Engineer: The surface this nanobody covers on a Staphylococcus HNH endonuclease includes a helix, the loop after it and a nearby strand.

The target sequence is MTMQKFTDIQKERIINIIESKTTNKGICNCDNPNMRVLDGQYYLPLLSATYGNEPITLINVLCENCGRLRTYSKDFFESN

The starting binder is EVQLVESGGGLVQPGGSLRLSCAASGVTGDILKVGWFRQAPGKGREFVATHSEFEGTERTNYADSVKGRFTISRDNAGNSVYLQMNSLRAEDTAVYYCLFLIVDRSGGLRYYYYWGQGTQVTVSS

In silico complex, binder last:
Amino acid sequence: MTMQKFTDIQKERIINIIESKTTNKGICNCDNPNMRVLDGQYYLPLLSATYGNEPITLINVLCENCGRLRTYSKDFFESN
Amino acid sequence: EVQLVESGGGLVQPGGSLRLSCAASGVTGDILKVGWFRQAPGKGREFVATHSEFEGTERTNYADSVKGRFTISRDNAGNSVYLQMNSLRAEDTAVYYCLFLIVDRSGGLRYYYYWGQGTQVTVSS
């Protein structure tokens, strides 16, 4: 299974949107934050018992200084 | 390697003005966002003003409490950011920190947030 990779342009757009919408939220509170958009899409399966098992698609941003992972719905970036 | 030097703080009477400066040295990546945050004693660090430029699109944002009184500006040639503070009030008393968001494009994209050491602004009669 091949994981999707984001282009550099896509990664920059992700960071731009986060920074434009989260003035001081989303910034890691560690001493020297260094953030990287992780390649690949992550899935949160819906546990609805009935229909429409389309998972929530997630994008993750990692702080490589402290290990904190910031998780966003992919739809957030498509509506902005 | 990246070093931020803040200056321009001090003691001022209500209604007065101050201009803060923050100069960055050792920058080897692109500066995508600059800003000012402040922290009063016993409180968390709070957003004051930011200026960002992502792919040629500039955005400037101010906290509601400072709109119309404070102006952020940037000297792109000198890697410096400024905060002009007019009509100062006692509630503006705080340590002011500059922020630089810098992208390092070598070996993959990494987004670094650098903070200055802080400069004290005191507004007192």

Analyst: Every structure here is computed, and each binding change is a model's judgment of the interface, with nothing measured. Numbering runs sequentially along each chain. Substitutions are always in the binder, and each mutant is compared with the parent, the best design so far.

Engineer: Tell me whether the Tyr111 to His mutant gains or loses affinity.

Analyst: It is predicted to lose affinity. In CDR3, Tyr111 rests against the target's Ile15 and Met35 and hydrogen-bonds to Met35, backbone to backbone. The mutant cannot be placed reliably, but histidine is probably too polar for those greasy neighbours.

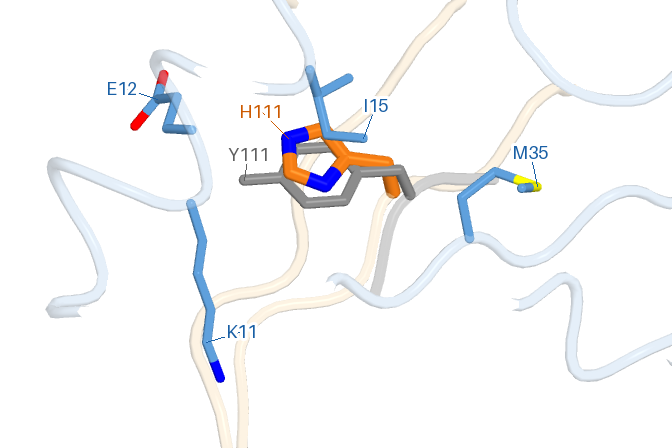
Tyr111 to His near the target's Ile15 and Met35, with the old side chain gray, the new one orange and target residues blue. The close-ups each come from a single predicted structure, whose polar contacts are dashed; the description keeps to bonds found in a majority of the models.

Engineer: How does Tyr111 to His look alongside Phe54 to Asn and Tyr112 to Asn?

Analyst: Very poor; predicted binding deteriorates sharply, and the pose is uncertain. Phe54 in CDR2 lies against the target's Asn16 and Glu19, and Tyr112 against Asn34. Losing those rings too may compound the damage.

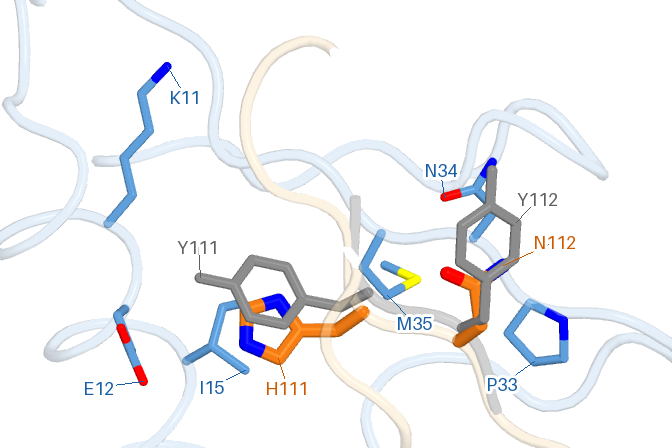
Tyr111 to His and Tyr112 to Asn near the target's Ile15, Asn34 and Met35.

Engineer: Does Tyr111 to Asn hurt binding?

Analyst: Yes, it is expected to hurt. No dependable pose emerges, but a small amide seems a poor cover for the target's Ile15 and Met35.

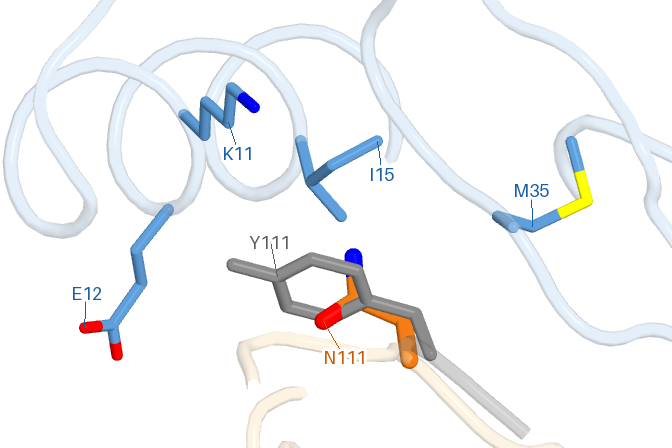
Tyr111 to Asn near the target's Ile15 and Met35.

Engineer: Does affinity rise or fall with Lys33 to Pro, Arg59 to Ser and Tyr111 to Ala?

Analyst: Predicted affinity falls. In the parent, CDR1's Lys33 forms a salt bridge and a backbone hydrogen bond with the target's Glu19, while CDR2's Arg59 hydrogen-bonds to Asn16 and touches Ser20. Both charges go along with the ring at 111, and the pose is unresolved, so blame cannot be assigned.

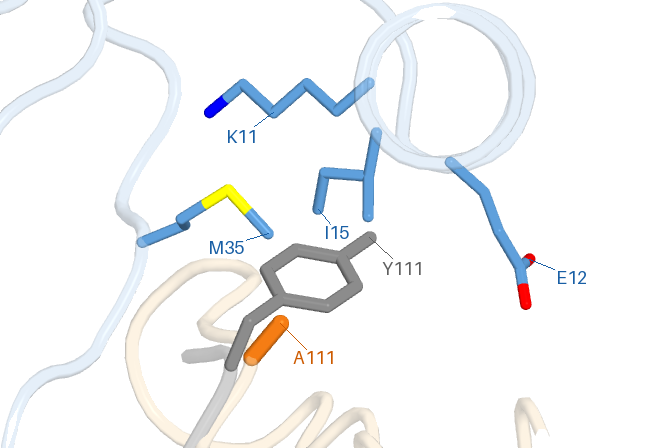
Tyr111 to Ala near the target's Ile15 and Met35.

Engineer: How do Lys33 to His, Arg110 to Ser and Tyr113 to Ile look?

Analyst: Much worse for predicted binding, with no trustworthy pose. Arg110 pairs with the target's Glu64, despite lying against the like-charged Arg36. Tyr113 hydrogen-bonds to the target's Glu19 and Pro33 backbone, and touches Met35. The mutant plausibly sacrifices both salt bridges and the ring's contacts.

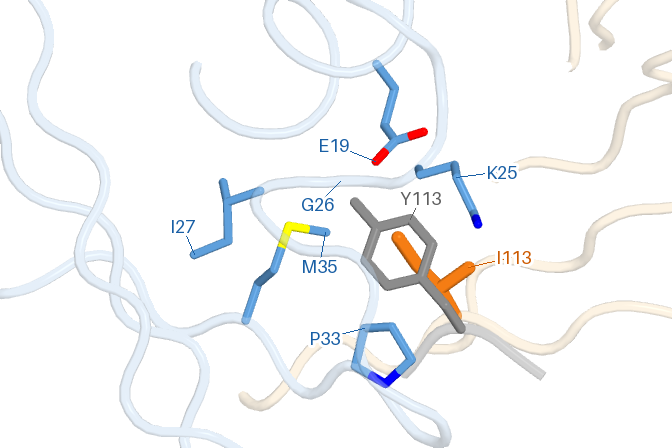
Tyr113 to Ile near the target's Glu19, Pro33 and Met35.

Engineer: Do Lys33 to Ser, Leu101 to Ala and Leu109 to Val hurt?

Analyst: Yes, badly, in the prediction. Within CDR3, Leu101 touches the target's Glu19, and Leu109 meets Asp8 and Lys11. Shortening all these side chains may leave gaps, though the mutant's placement is too uncertain to tell.

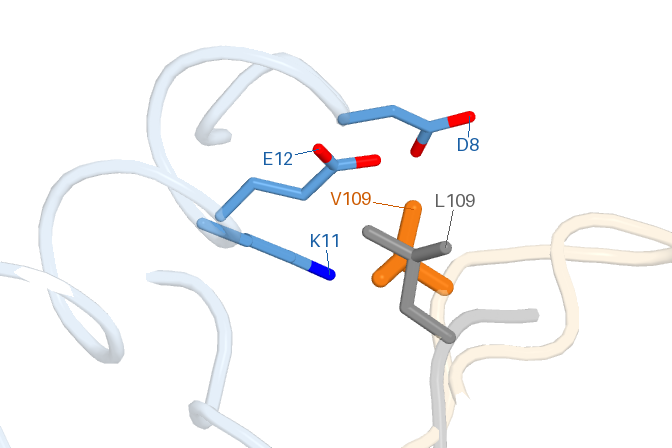
Leu109 to Val near the target's Asp8 and Lys11.

Engineer: Tell me whether Phe54 to Ala, Arg105 to Tyr and Arg110 to Tyr gain or lose affinity.

Analyst: They lose a great deal of predicted affinity. The parent's Arg105 and Arg110 pair with the target's Glu12 and Glu64, which neutral tyrosines cannot do, and Phe54's ring also goes. Without a settled pose, the cause remains an inference.

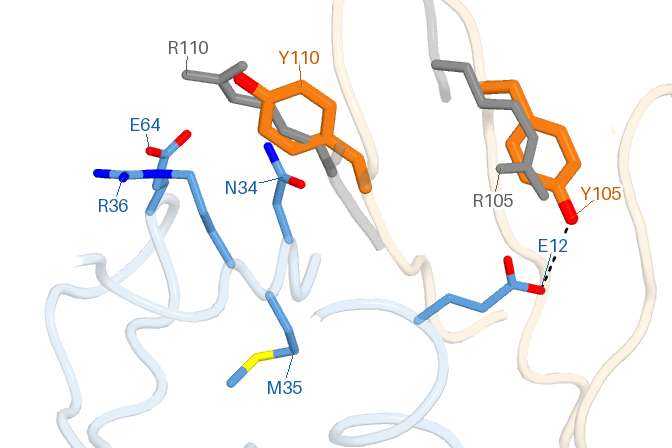
Arg105 to Tyr and Arg110 to Tyr near the target's Glu12, Arg36 and Glu64.

Engineer: How does Tyr111 to Phe look?

Analyst: Promising: predicted binding improves, and this becomes the parent. Phenylalanine keeps the contacts with the target's Ile15 and Met35, including the backbone bond, and adds Glu12. Elsewhere, the binder's Glu55 gains a salt bridge to Arg13. The site seems to prefer a large ring without a polar group.

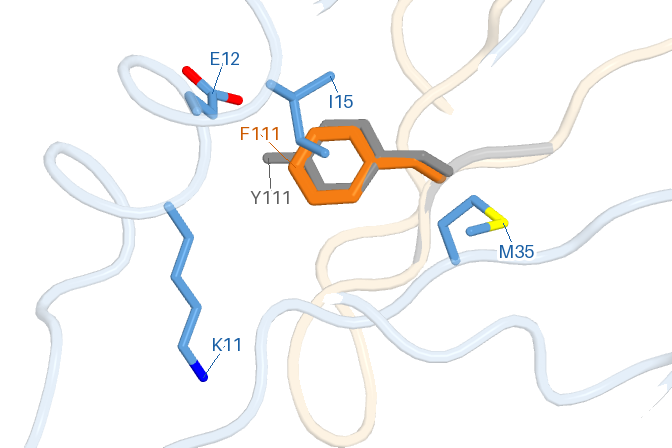
Tyr111 to Phe near the target's Glu12, Ile15 and Met35.

Engineer: Do Lys33 to Ser, Ser52 to Leu and Leu101 to Asn hurt?

Analyst: No, they are predicted to help, and all carry forward. Ser33 and Asn101 hydrogen-bond to the target's Glu19, replacing a salt bridge and a nonpolar contact. CDR2's Leu52 reaches Glu19 and Ser20, where serine had no steady partner. The binder's Thr50 and Leu99 pick up Lys25, while Phe47 leaves Asn24. Ser33 also appeared in a much poorer mutant, so its company may matter.

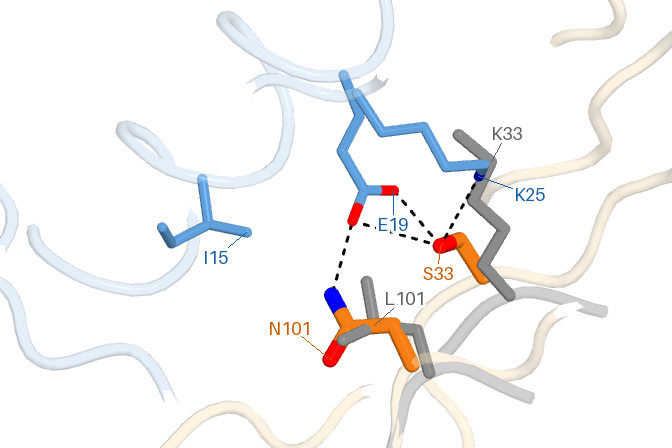
Lys33 to Ser and Leu101 to Asn near the target's Glu19 and Lys25.

Engineer: Is affinity gained or lost with Thr50 to Asp, Ser106 to Ala and Leu109 to Pro?

Analyst: It is gained, by the prediction, making this the parent. CDR2's Asp50 turns a hydrogen bond with the target's Lys25 into a salt bridge, though Leu99 loses touch with that lysine. Pro109 still meets Asp8 and Lys11 and may stiffen CDR3, while position 106 has no steady contact either way. The charge pairing is a plausible contributor, but no substitution is isolated.

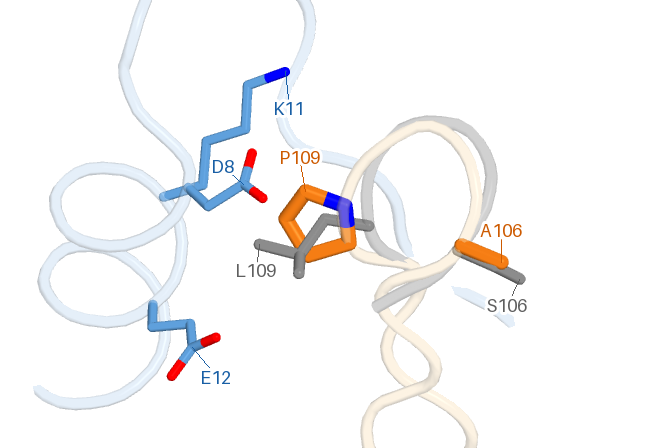
Leu109 to Pro and Ser106 to Ala near the target's Asp8, Lys11 and Glu12.

Engineer: How does Pro109 to His look?

Analyst: Very poor; modelled binding drops steeply, and the pose becomes unreliable. Histidine may fit against the target's Asp8 and Lys11 less well than proline or leucine, or disturb the loop's shape.

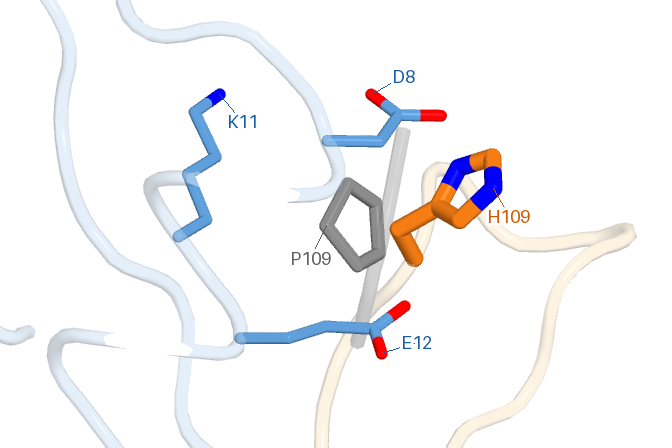
Pro109 to His, laid onto the parent's pose, near the target's Asp8 and Lys11.

Engineer: Do Ser33 to Tyr, Pro109 to Thr and Arg110 to Trp hurt?

Analyst: Yes, predicted binding suffers greatly. Tyr33 touches the target's Glu19 and Lys25 but loses serine's hydrogen bond. Thr109 gains one to Asp8, and Trp110 lies across Asn34, Arg36 and Glu64 without a salt bridge. The binder's Tyr113 also stops resting on Glu19. Added bulk apparently cannot replace the lost pairings.

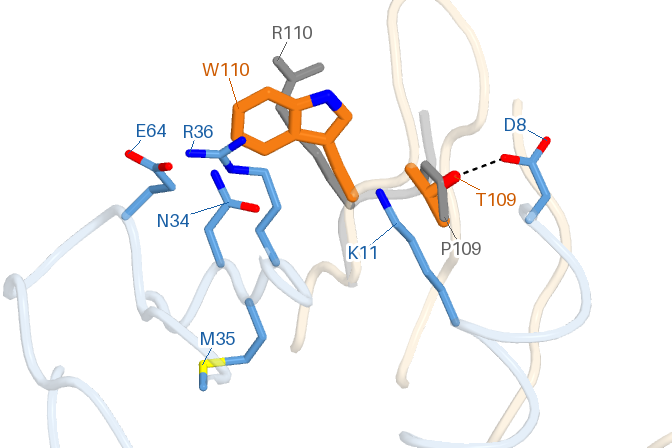
Arg110 to Trp and Pro109 to Thr near the target's Asp8, Arg36 and Glu64.

Engineer: Tell me whether Leu52 to Lys, Gly108 to Tyr and Phe111 to Leu gain or lose affinity.

Analyst: The expected loss is large, and the pose is undetermined. The mutant puts a charge where Leu52 meets the target's Glu19 and Ser20, adds bulk where Gly108 only grazes Asp8, and removes the ring over Ile15 and Met35. Any of these could matter.

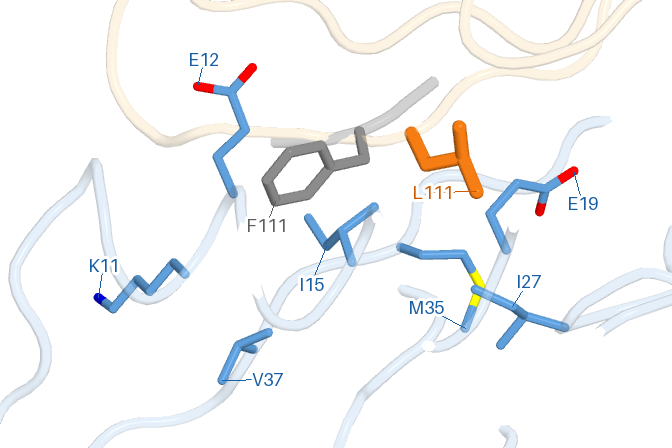
Phe111 to Leu near the target's Glu12, Ile15 and Met35.

Engineer: How do Leu32 to Ser, Asp50 to Thr and Tyr112 to Lys look?

Analyst: Poor; computed binding deteriorates greatly. CDR1's Ser32 trades a faint contact with the target's Glu12 for a hydrogen bond to Asn16, and Lys112 still touches Asn34. Thr50 loses Lys25 entirely, although an earlier parent managed with threonine, so that may be only part of the explanation.

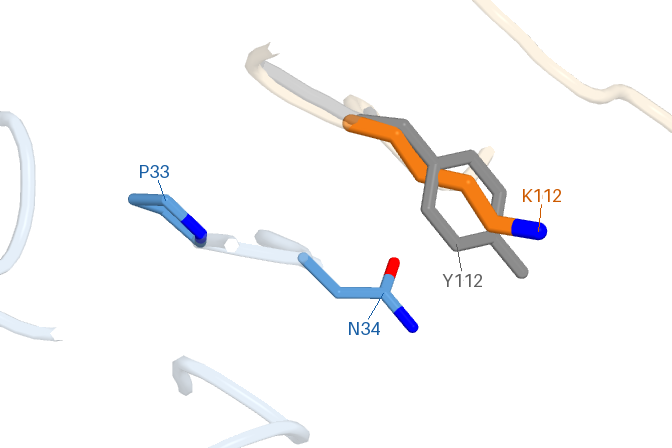
Tyr112 to Lys near the target's Pro33 and Asn34.

Engineer: Does Phe54 to Val hurt?

Analyst: Yes, it is predicted to hurt severely. In this parent, the ring spans the target's Glu12, Arg13 and Asn16, whereas valine merely brushes Asn16. The binder shifts, and its Arg110 no longer rests on Arg36. The ring probably helps seat the nanobody on the helix.

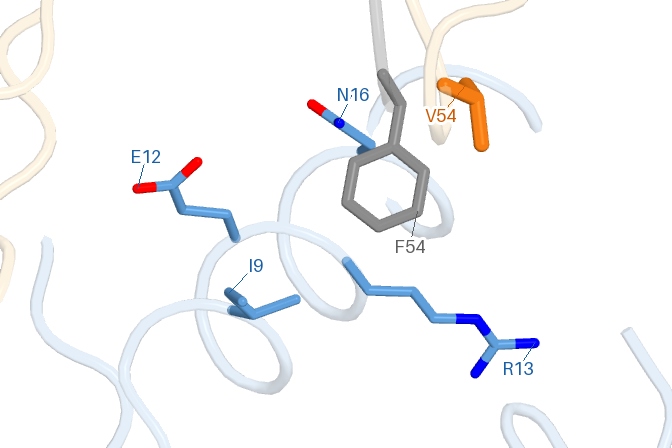
Phe54 to Val near the target's Glu12, Arg13 and Asn16.

Engineer: Does affinity rise or fall with Ser33 to Asn, Asp50 to Leu and Phe54 to Tyr?

Analyst: Modelled affinity falls. Asn33 hydrogen-bonds to the target's Asn16 and Glu19, but Leu50 exchanges the Lys25 salt bridge for a contact with Glu19. Tyr54 leaves phenylalanine's site for Ile17 and the Asn80 backbone. Either departure could outweigh the new bonds.

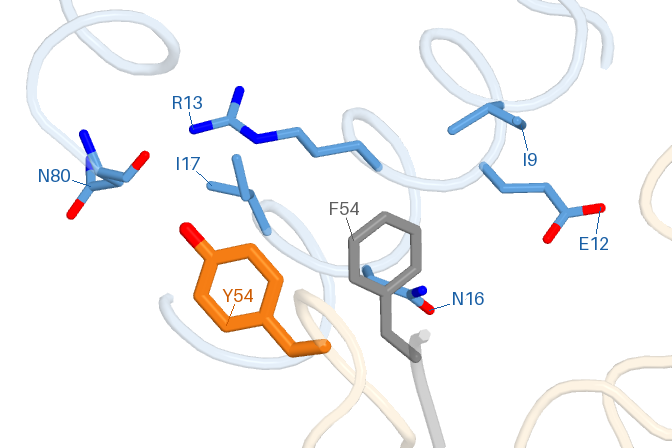
Phe54 to Tyr near the target's Arg13, Asn16, Ile17 and Asn80.

Engineer: How does Leu32 to Lys look?

Analyst: Poor; predicted binding deteriorates. Lysine forms a salt bridge with the target's Glu12, which leucine hardly reaches, so the contacts do not explain the loss.

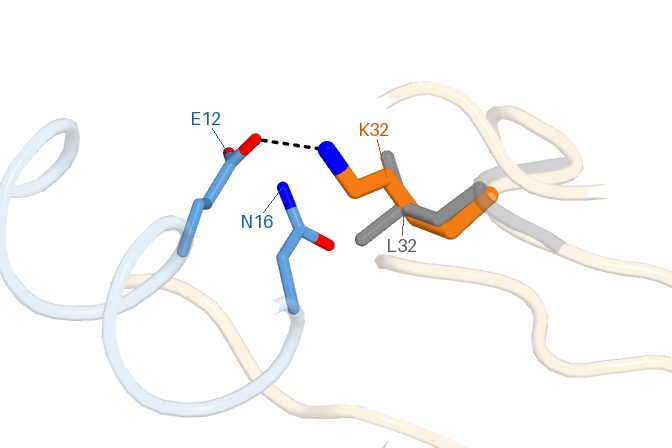
Leu32 to Lys near the target's Glu12 and Asn16.

Engineer: Which design comes out best?

Analyst: The one carrying Ser33, Asp50, Leu52, Asn101, Ala106, Pro109 and Phe111. Its predicted binding is far better than the starting binder's, with moderate confidence in the interface.

Its sequence is EVQLVESGGGLVQPGGSLRLSCAASGVTGDILSVGWFRQAPGKGREFVADHLEFEGTERTNYADSVKGRFTISRDNAGNSVYLQMNSLRAEDTAVYYCLFNIVDRAGGPRFYYYWGQGTQVTVSS

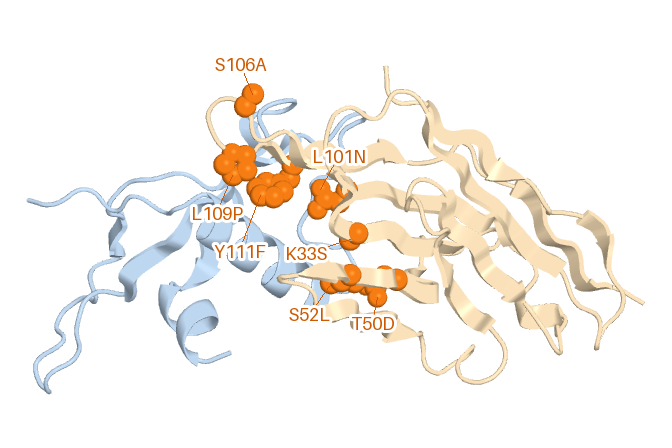
The final complex, with the target pale blue, the binder pale orange and side chains that differ from the start as orange spheres.

Engineer: What does this target want from a binder?

Analyst: Most clearly, the predictions favor phenylalanine at binder position 111, over the target's Ile15 and Met35, and at 54, against the helix at Glu12, Arg13 and Asn16. CDR3 also holds the target's Met35 and Pro33 through backbone hydrogen bonds from Phe111 and Tyr113.

On evidence from combined substitutions, they favor hydrogen-bond donors at binder positions 33, 101 and 113 around the target's Glu19, with Leu52 alongside. They also favor matched charges: the binder's Asp50, Arg105 and Arg110 facing the target's Lys25, Glu12 and Glu64. Proline suits binder position 109.

They argue against small or polar replacements for either phenylalanine, histidine at 109 and lysine at 32, where even an added salt bridge lowers predicted affinity.